# Computed sequence variation at a nanobody interface with a metallo-beta-lactamase domain

The surface covered by the binder is a mixed patch of strands, loops and one helical residue, with charged side chains set around a nonpolar middle. It belongs to the target, a metallo-beta-lactamase domain-containing protein, and the binder is a nanobody. Nothing here is measured in a laboratory: the structures are computed, and each effect is called from how a structure prediction model rates the interface. Residue numbers run sequentially along each chain, not by an antibody scheme.

Target sequence: MENNQYNVVIDDAWFTVSQLDEATFAISEYGHWEKVHSFLLIGDERAALIDTGLGIDNMRRMTDQLTDLPMIVLTTHVHADHIGGHGQYGEIYVHEAEEDWLVSGIQKLSIEQIRKDISRDITRPVPASFDPATYTPYQGQPTGLLRDGDVIELGGRSLVIYHTPGHSPGHIAVLDTNRGYLFTGDLLYDETPVYAFYPTTSPEDLVNSLERIANLGGVKRIYGSHNTLGLDPALLAVVQEAVRELREKDLVRFGTGIHRFNGFSVQF
Starting binder sequence: DVQLVESGGGLVQPGGSLRLSCAASESIVSRNAMAWYRQGPGEQRELVAVISRSGSTEYADSVKGRFTISRDNAKNMVYLLMSNLRPEDTAVYYCNRLYLEPWGQGTQVTVSS

The predicted pose of the binder on its target:
Amino acid sequence: MENNQYNVVIDDAWFTVSQLDEATFAISEYGHWEKVHSFLLIGDERAALIDTGLGIDNMRRMTDQLTDLPMIVLTTHVHADHIGGHGQYGEIYVHEAEEDWLVSGIQKLSIEQIRKDISRDITRPVPASFDPATYTPYQGQPTGLLRDGDVIELGGRSLVIYHTPGHSPGHIAVLDTNRGYLFTGDLLYDETPVYAFYPTTSPEDLVNSLERIANLGGVKRIYGSHNTLGLDPALLAVVQEAVRELREKDLVRFGTGIHRFNGFSVQF
Amino acid sequence: DVQLVESGGGLVQPGGSLRLSCAASESIVSRNAMAWYRQGPGEQRELVAVISRSGSTEYADSVKGRFTISRDNAKNMVYLLMSNLRPEDTAVYYCNRLYLEPWGQGTQVTVSS
Repeated sequence: MENNQYNVVIDDAWFTVSQLDEATFAISEYGHWEKVHSFLLIGDERAALIDTGLGIDNMRRMTDQLTDLPMIVLTTHVHADHIGGHGQYGEIYVHEAEEDWLVSGIQKLSIEQIRKDISRDITRPVPASFDPATYTPYQGQPTGLLRDGDVIELGGRSLVIYHTPGHSPGHIAVLDTNRGYLFTGDLLYDETPVYAFYPTTSPEDLVNSLERIANLGGVKRIYGSHNTLGLDPALLAVVQEAVRELREKDLVRFGTGIHRFNGFSVQF
Repeated sequence: DVQLVESGGGLVQPGGSLRLSCAASESIVSRNAMAWYRQGPGEQRELVAVISRSGSTEYADSVKGRFTISRDNAKNMVYLLMSNLRPEDTAVYYCNRLYLEPWGQGTQVTVSS
């Protein structure tokens, strides 16, 4: 059972599209263990698509039903479950620290492991064209590079880019300043730990990034890229306390394990 | 920090030419699609010309055949060569990374007899 606090406006064989408000949608892949969410934000002049999911099925089948506006893709970070549909779109933006990963691929990840992960625990029909044995993460040149503090105007709707490294070196969070929506990617979500125990991660950066978003004003809803769709902004107070606890106990280092708090957890 | 400084505007007669320049922060021009926009009095800012990272160009219908966008990656410069100017081209002209902020101050182009 998917998270049902929002109206489902398209329940496709693979995708579930939930309406978050009159011009904001989540495109979710509940048939995969990642339970990943991509987000479509529609302005007056253009739309932004935050991530493109797993690439198991064609995300344009969903976005074409929702808007005819020109679309730009914002990449929270370059991992296979967030860039899978990037090749279906023409305008791709990524933080400058992950340009090389998007262009040349993440050479530190085994293709065999990626293919095992993409095929694990599938619970919904996949398209006949999907073959885990030939699955390859998207590679391509971005339209442009994002930096901390960049602003994107969609027409009556402004998005602010926050560089929030830790889970990856170029991870970003996106704040919709008009609606108070904070899209946290893999910086903050519930149920499973947000990890920072690989060589490409930084526990210290992750905790600094968590602290930074917890101190933002005007957040009315948190949208992480995995698991529960939509989290209460009261979670940010828990994050503030968690950051304090982790630092006081000298736990912000590789190898200190899983640290659980009320509503989220991290793994170093 | 992204900084953008536009220059080369001025007063010109109809049918005349101007070359606008945009000096951008280090590494901005070579790593982004770049664009020129313009904003006339009481109007919304509109996209005029785009040059991709690979050098492909696109233009608004109102300026096709009259304007040419170009870039010099080594100098972090973007240019707009405007020819056969018309009074309706009067505007403040801005350069930027395609679809991103912040904006520079712009440069005023006034086409008037």

In the starting model, CDR1 and CDR2 of the binder cover the target's loop at Q141 to T143 and the neighbouring G144 and L145. Binder residues R31 and R53 both form salt bridges with the target's E99. CDR3 of the binder lies along the target's strands: R97 pairs with D150, L98 makes a backbone hydrogen bond to Y93, Y99 rests on R46 and I72, L100 meets Y93, L146 and I152, and E101 bonds backbone to backbone with V151, near the like-charged E153. Each variant below carries one replacement in the running best, which at first is this starting design.

## 1. L98->E

In the L98->E variant, predicted recognition of the target is far poorer, and the running best stays as it is. L98 is in CDR3, where its backbone bonds to the target's Y93. With glutamate there, the model settles on no reliable arrangement, so the new contacts cannot be read. A likely reason is that a charged side chain suits this position less well than a nonpolar one.

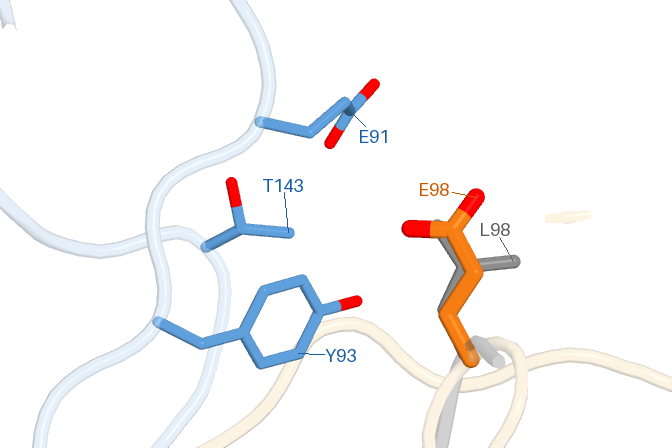
Close-up of L98->E laid onto the earlier design's pose, with the old side chain in gray, the new one in orange and the target's E91, Y93 and T143 in blue. Each close-up shows one of several predicted models, with close polar atoms joined by dashes; some don't hold up in repeat predictions, and the text doesn't count them.

## 2. L98->S

The binder with L98->S is predicted to underperform the running best by a wide margin, and it is not carried forward. Serine is uncharged but small and polar, and again no trustworthy placement emerges. Charge alone therefore need not be the problem; the loss of leucine's nonpolar bulk may be.

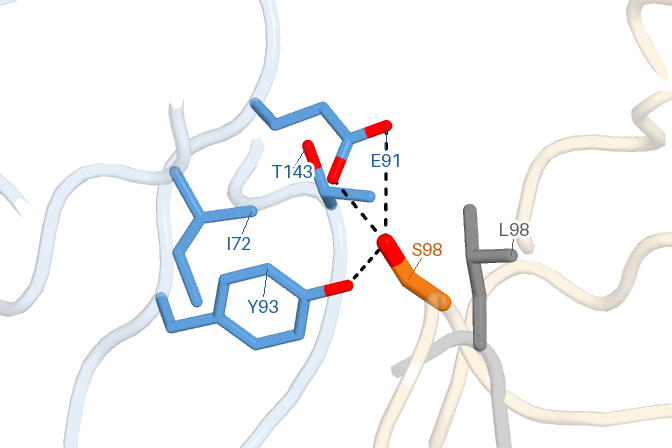
Close-up of L98->S with the target's I72, E91, Y93 and T143.

## 3. I28->V

Once I28->V is introduced, the modelled interaction between this binder and the target weakens, and the running best is retained. I28, in CDR1, only grazes the target's R147, and valine does the same. The differences lie elsewhere: binder residue R31 loses its salt bridge with the target's E99 and gains a backbone bond with L145, while R53 leaves Q141. The lost salt bridge may account for the decline, although how so small a trim causes it is unclear.

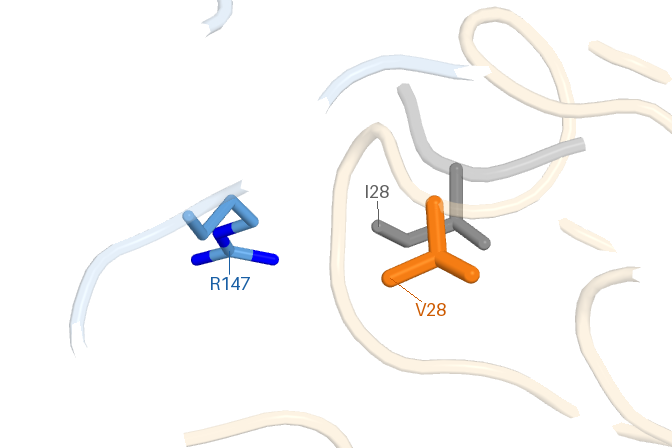
Close-up of I28->V with the target's R147.

## 4. R97->N

With R97->N, predicted binding weakens greatly, and the replacement is dropped. In the running best, R97 of CDR3 forms a salt bridge with the target's D150. Asparagine is polar but neutral, so it cannot supply that charge pairing, which is the probable reason for the loss. The model gives no dependable pose from which to read substitute contacts.

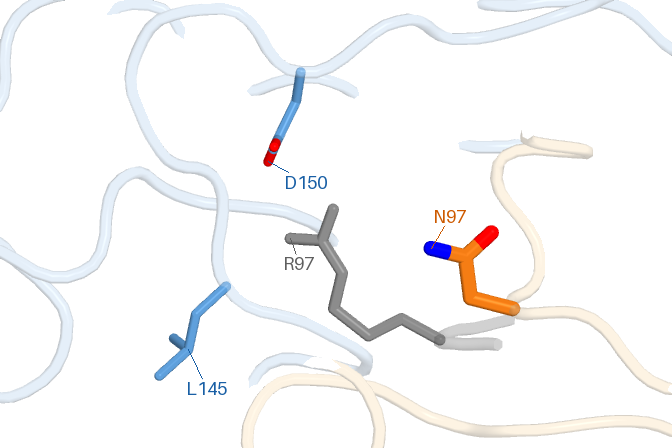
Close-up of R97->N with the target's L145 and D150.

## 5. E101->V

In the presence of E101->V, predicted binding to the target appears essentially unaffected, and the running best keeps E101. This CDR3 residue bonds backbone to backbone with the target's V151, and valine preserves that bond. The replacement removes a negative charge from beside the target's E153 but also gives up the packing there, and these two changes may roughly cancel.

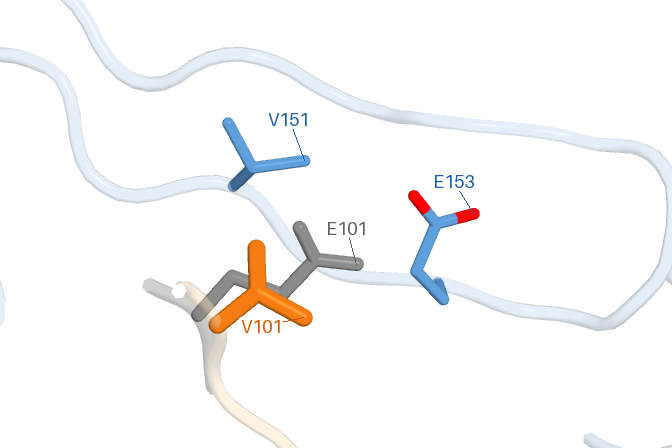
Close-up of E101->V with the target's V151 and E153.

## 6. E101->R

Annotation for the binder: E101->R is predicted to make it bind the target better, and this variant becomes the running best. Arginine keeps the backbone bond with the target's V151 and the packing on V151 and E153, and it turns a like-charge approach to E153 into a salt bridge. Since removing the charge with valine brings no clear change, the gain plausibly comes from the new attraction rather than from relief of repulsion alone.

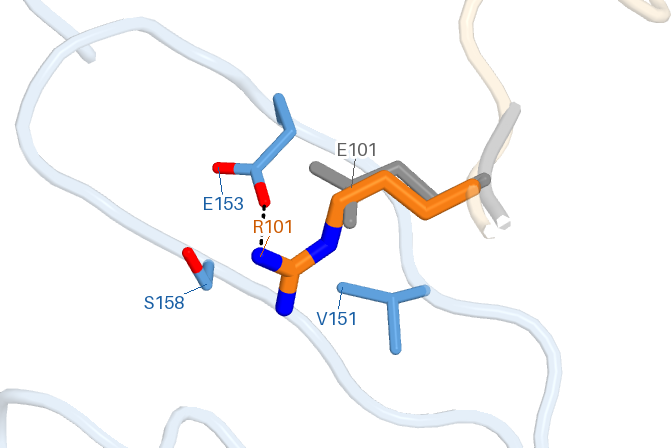
Close-up of E101->R with the target's V151, E153 and S158.

## 7. L98->E

In the L98->E variant, now built on the binder carrying R101, predicted recognition of the target is again far poorer, and the running best stands. The backbone bond from L98 to the target's Y93 is present beforehand, and no reliable pose follows. The altered neighbourhood at position 101 does not make glutamate acceptable, in keeping with a preference for a nonpolar side chain.

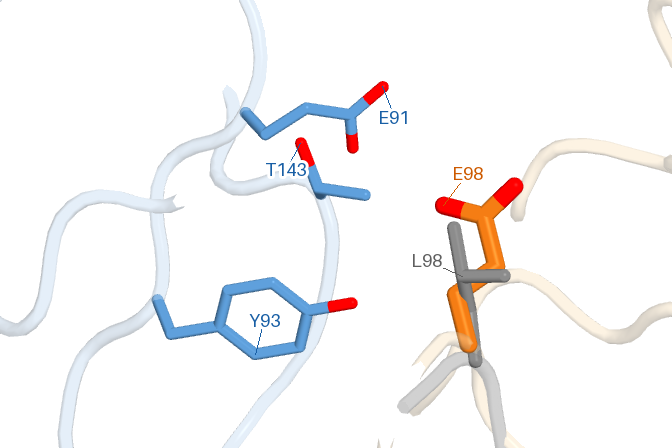
Close-up of L98->E in the binder carrying R101, with the target's E91, Y93 and T143.

## 8. L98->P

The binder with L98->P is predicted to fall far short of the running best, so L98 remains. Proline is nonpolar, yet the interface is no longer placed with confidence. Nonpolar character is thus not sufficient here. Proline also stiffens the backbone, which may disturb a residue whose backbone bonds to the target's Y93.

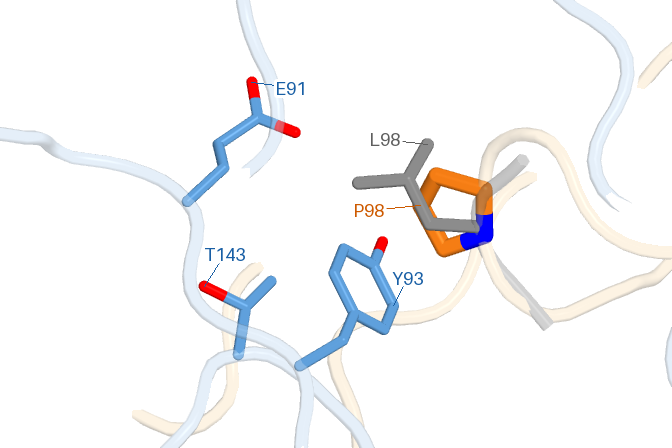
Close-up of L98->P with the target's E91, Y93 and T143.

## 9. Y99->R

Once Y99->R is introduced, the predicted interaction between this binder and the target weakens severely, and the replacement is not kept. In the running best, the ring of Y99 in CDR3 lies against the target's R46, I72 and Y93. Arginine removes the aromatic ring and brings a positive charge towards R46, which is also positive. Either could contribute, but the model offers no firm pose to decide between them.

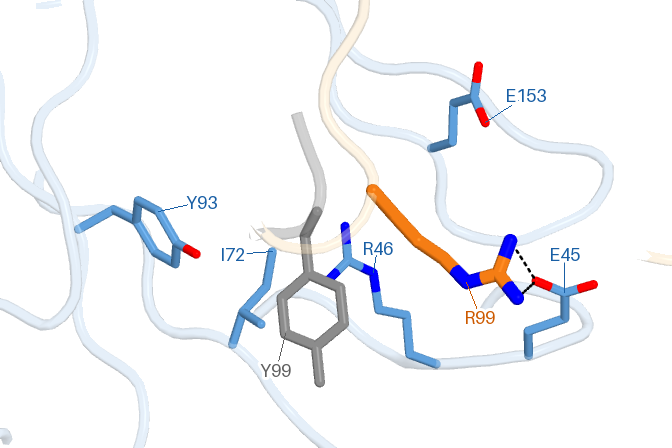
Close-up of Y99->R with the target's E45, R46, I72, Y93 and E153.

## 10. A33->L

With A33->L, predicted binding weakens greatly, and the running best is unchanged. A33, in CDR1, bonds backbone to backbone with the target's T143. Leucine is also nonpolar but much larger, so crowding is the likeliest explanation. No confident arrangement is available to confirm it.

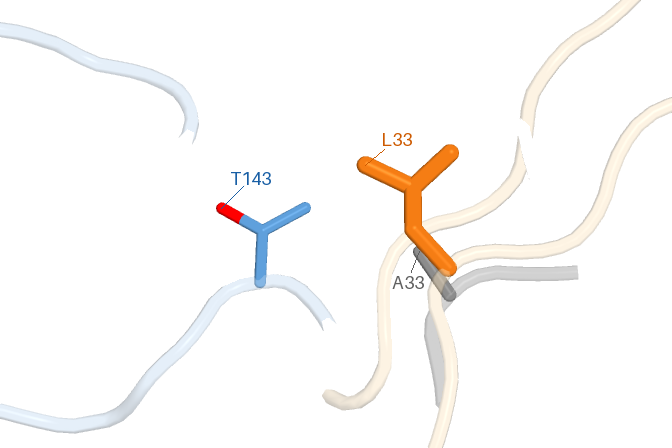
Close-up of A33->L with the target's T143.

## 11. L100->I

In the presence of L100->I, predicted binding to the target appears enhanced, and the variant becomes the running best. L100 of CDR3 packs on the target's Y93, L146 and I152; I100 packs on Y93 and D150. Elsewhere, binder residue R53 leaves the target's Q141, and R97 comes near the like-charged R147. These contacts do not explain the gain. Isoleucine has leucine's size and polarity but a different shape, so fit may matter.

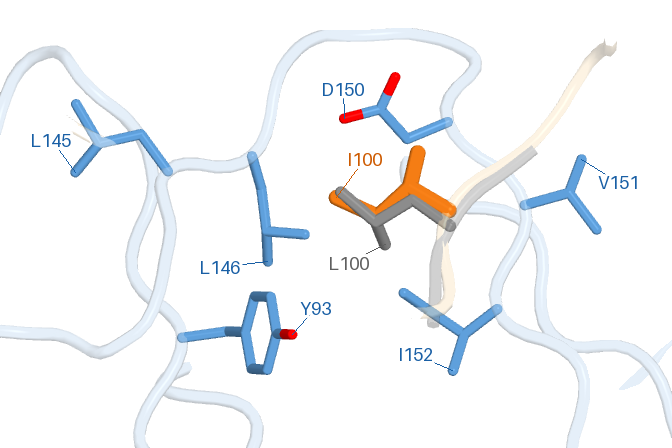
Close-up of L100->I with the target's Y93, L145, L146, D150, V151 and I152.

## 12. L98->V

Annotation for the binder: L98->V is predicted to make it bind the target far worse, and it is set aside. Here the pose can be read, and the backbone bond to the target's Y93 survives. The close approach of binder residue R97 to the target's R147 even disappears. The listed contacts therefore do not account for the loss; valine's shorter side chain may simply fill this position less well.

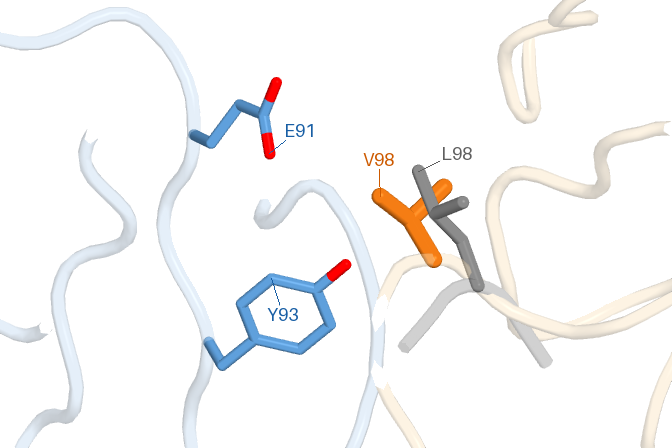
Close-up of L98->V with the target's E91 and Y93.

## 13. Y99->V

In the Y99->V variant, predicted recognition of the target is far poorer, and Y99 is retained. Beforehand, Y99 hydrogen-bonds to the target's R46 and packs on R46, I72 and Y93. Valine keeps only the R46 packing and adds a backbone bond with E153. Other contacts shift too, including loss of the salt bridge between binder residue R31 and the target's E99. Valine brings no charge, so the missing aromatic ring is a plausible common factor with arginine at this position.

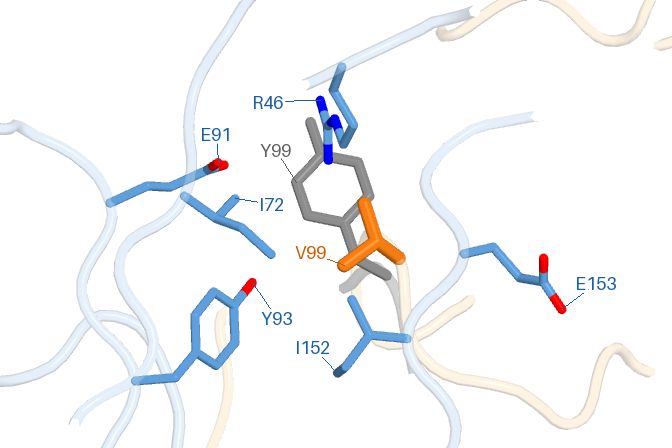
Close-up of Y99->V with the target's R46, I72, E91, Y93, I152 and E153.

## 14. R101->V

The binder with R101->V is predicted to outbind the running best and replaces it. Valine keeps the backbone bond with the target's V151 and the packing on V151 and E153, but the salt bridge with E153 is gone, and I100 no longer packs on the target's Y93. The contacts listed do not explain the improvement. Valine at this position makes little difference beside L100, so its effect may depend on I100.

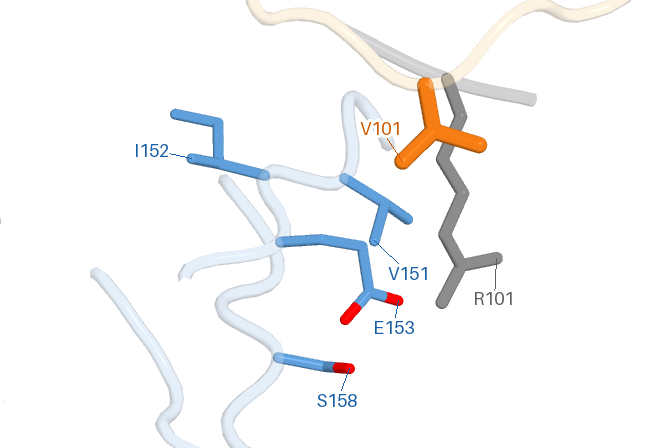
Close-up of R101->V with the target's V151, I152, E153 and S158.

## The final design

The last variant is the best overall. It differs from the starting design by L100->I and E101->V, and it is predicted to bind far better.

Final binder sequence: DVQLVESGGGLVQPGGSLRLSCAASESIVSRNAMAWYRQGPGEQRELVAVISRSGSTEYADSVKGRFTISRDNAKNMVYLLMSNLRPEDTAVYYCNRLYIVPWGQGTQVTVSS

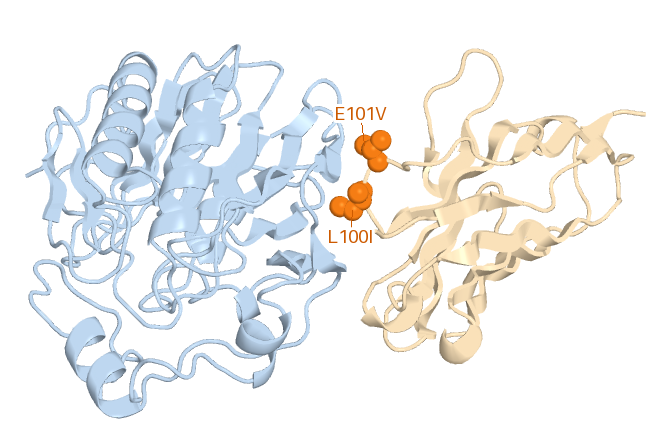
The whole final complex, with the target in pale blue, the binder in pale orange and the side chains that differ from the start as orange spheres.

## What this target wants from a binder

The predictions favor a CDR3 that lies along the target's strands with leucine at 98, tyrosine at 99 and arginine at 97. Position 98 tolerates none of the replacements tried, whether charged, small and polar, rigid, or merely shorter, and keeping its backbone bond to the target's Y93 is not enough. Position 99 favors an aromatic side chain against the target's R46, I72 and Y93; neither arginine nor valine serves. Position 97 favors a positive charge facing D150, and neutral asparagine is best avoided.

Position 100 favors isoleucine over leucine, though this is tested only beside R101. Position 101 is more permissive, since its backbone bond with the target's V151 persists with glutamate, arginine or valine. Arginine is favored over glutamate beside L100, and valine over arginine beside I100, so the choice there seems to depend on its neighbour.

In CDR1, position 33 favors a small residue near the target's T143, and isoleucine is preferred to valine at 28. The arginines at 31 and 53 both pair with the target's E99 in the final model; neither is varied directly, so their importance remains an inference.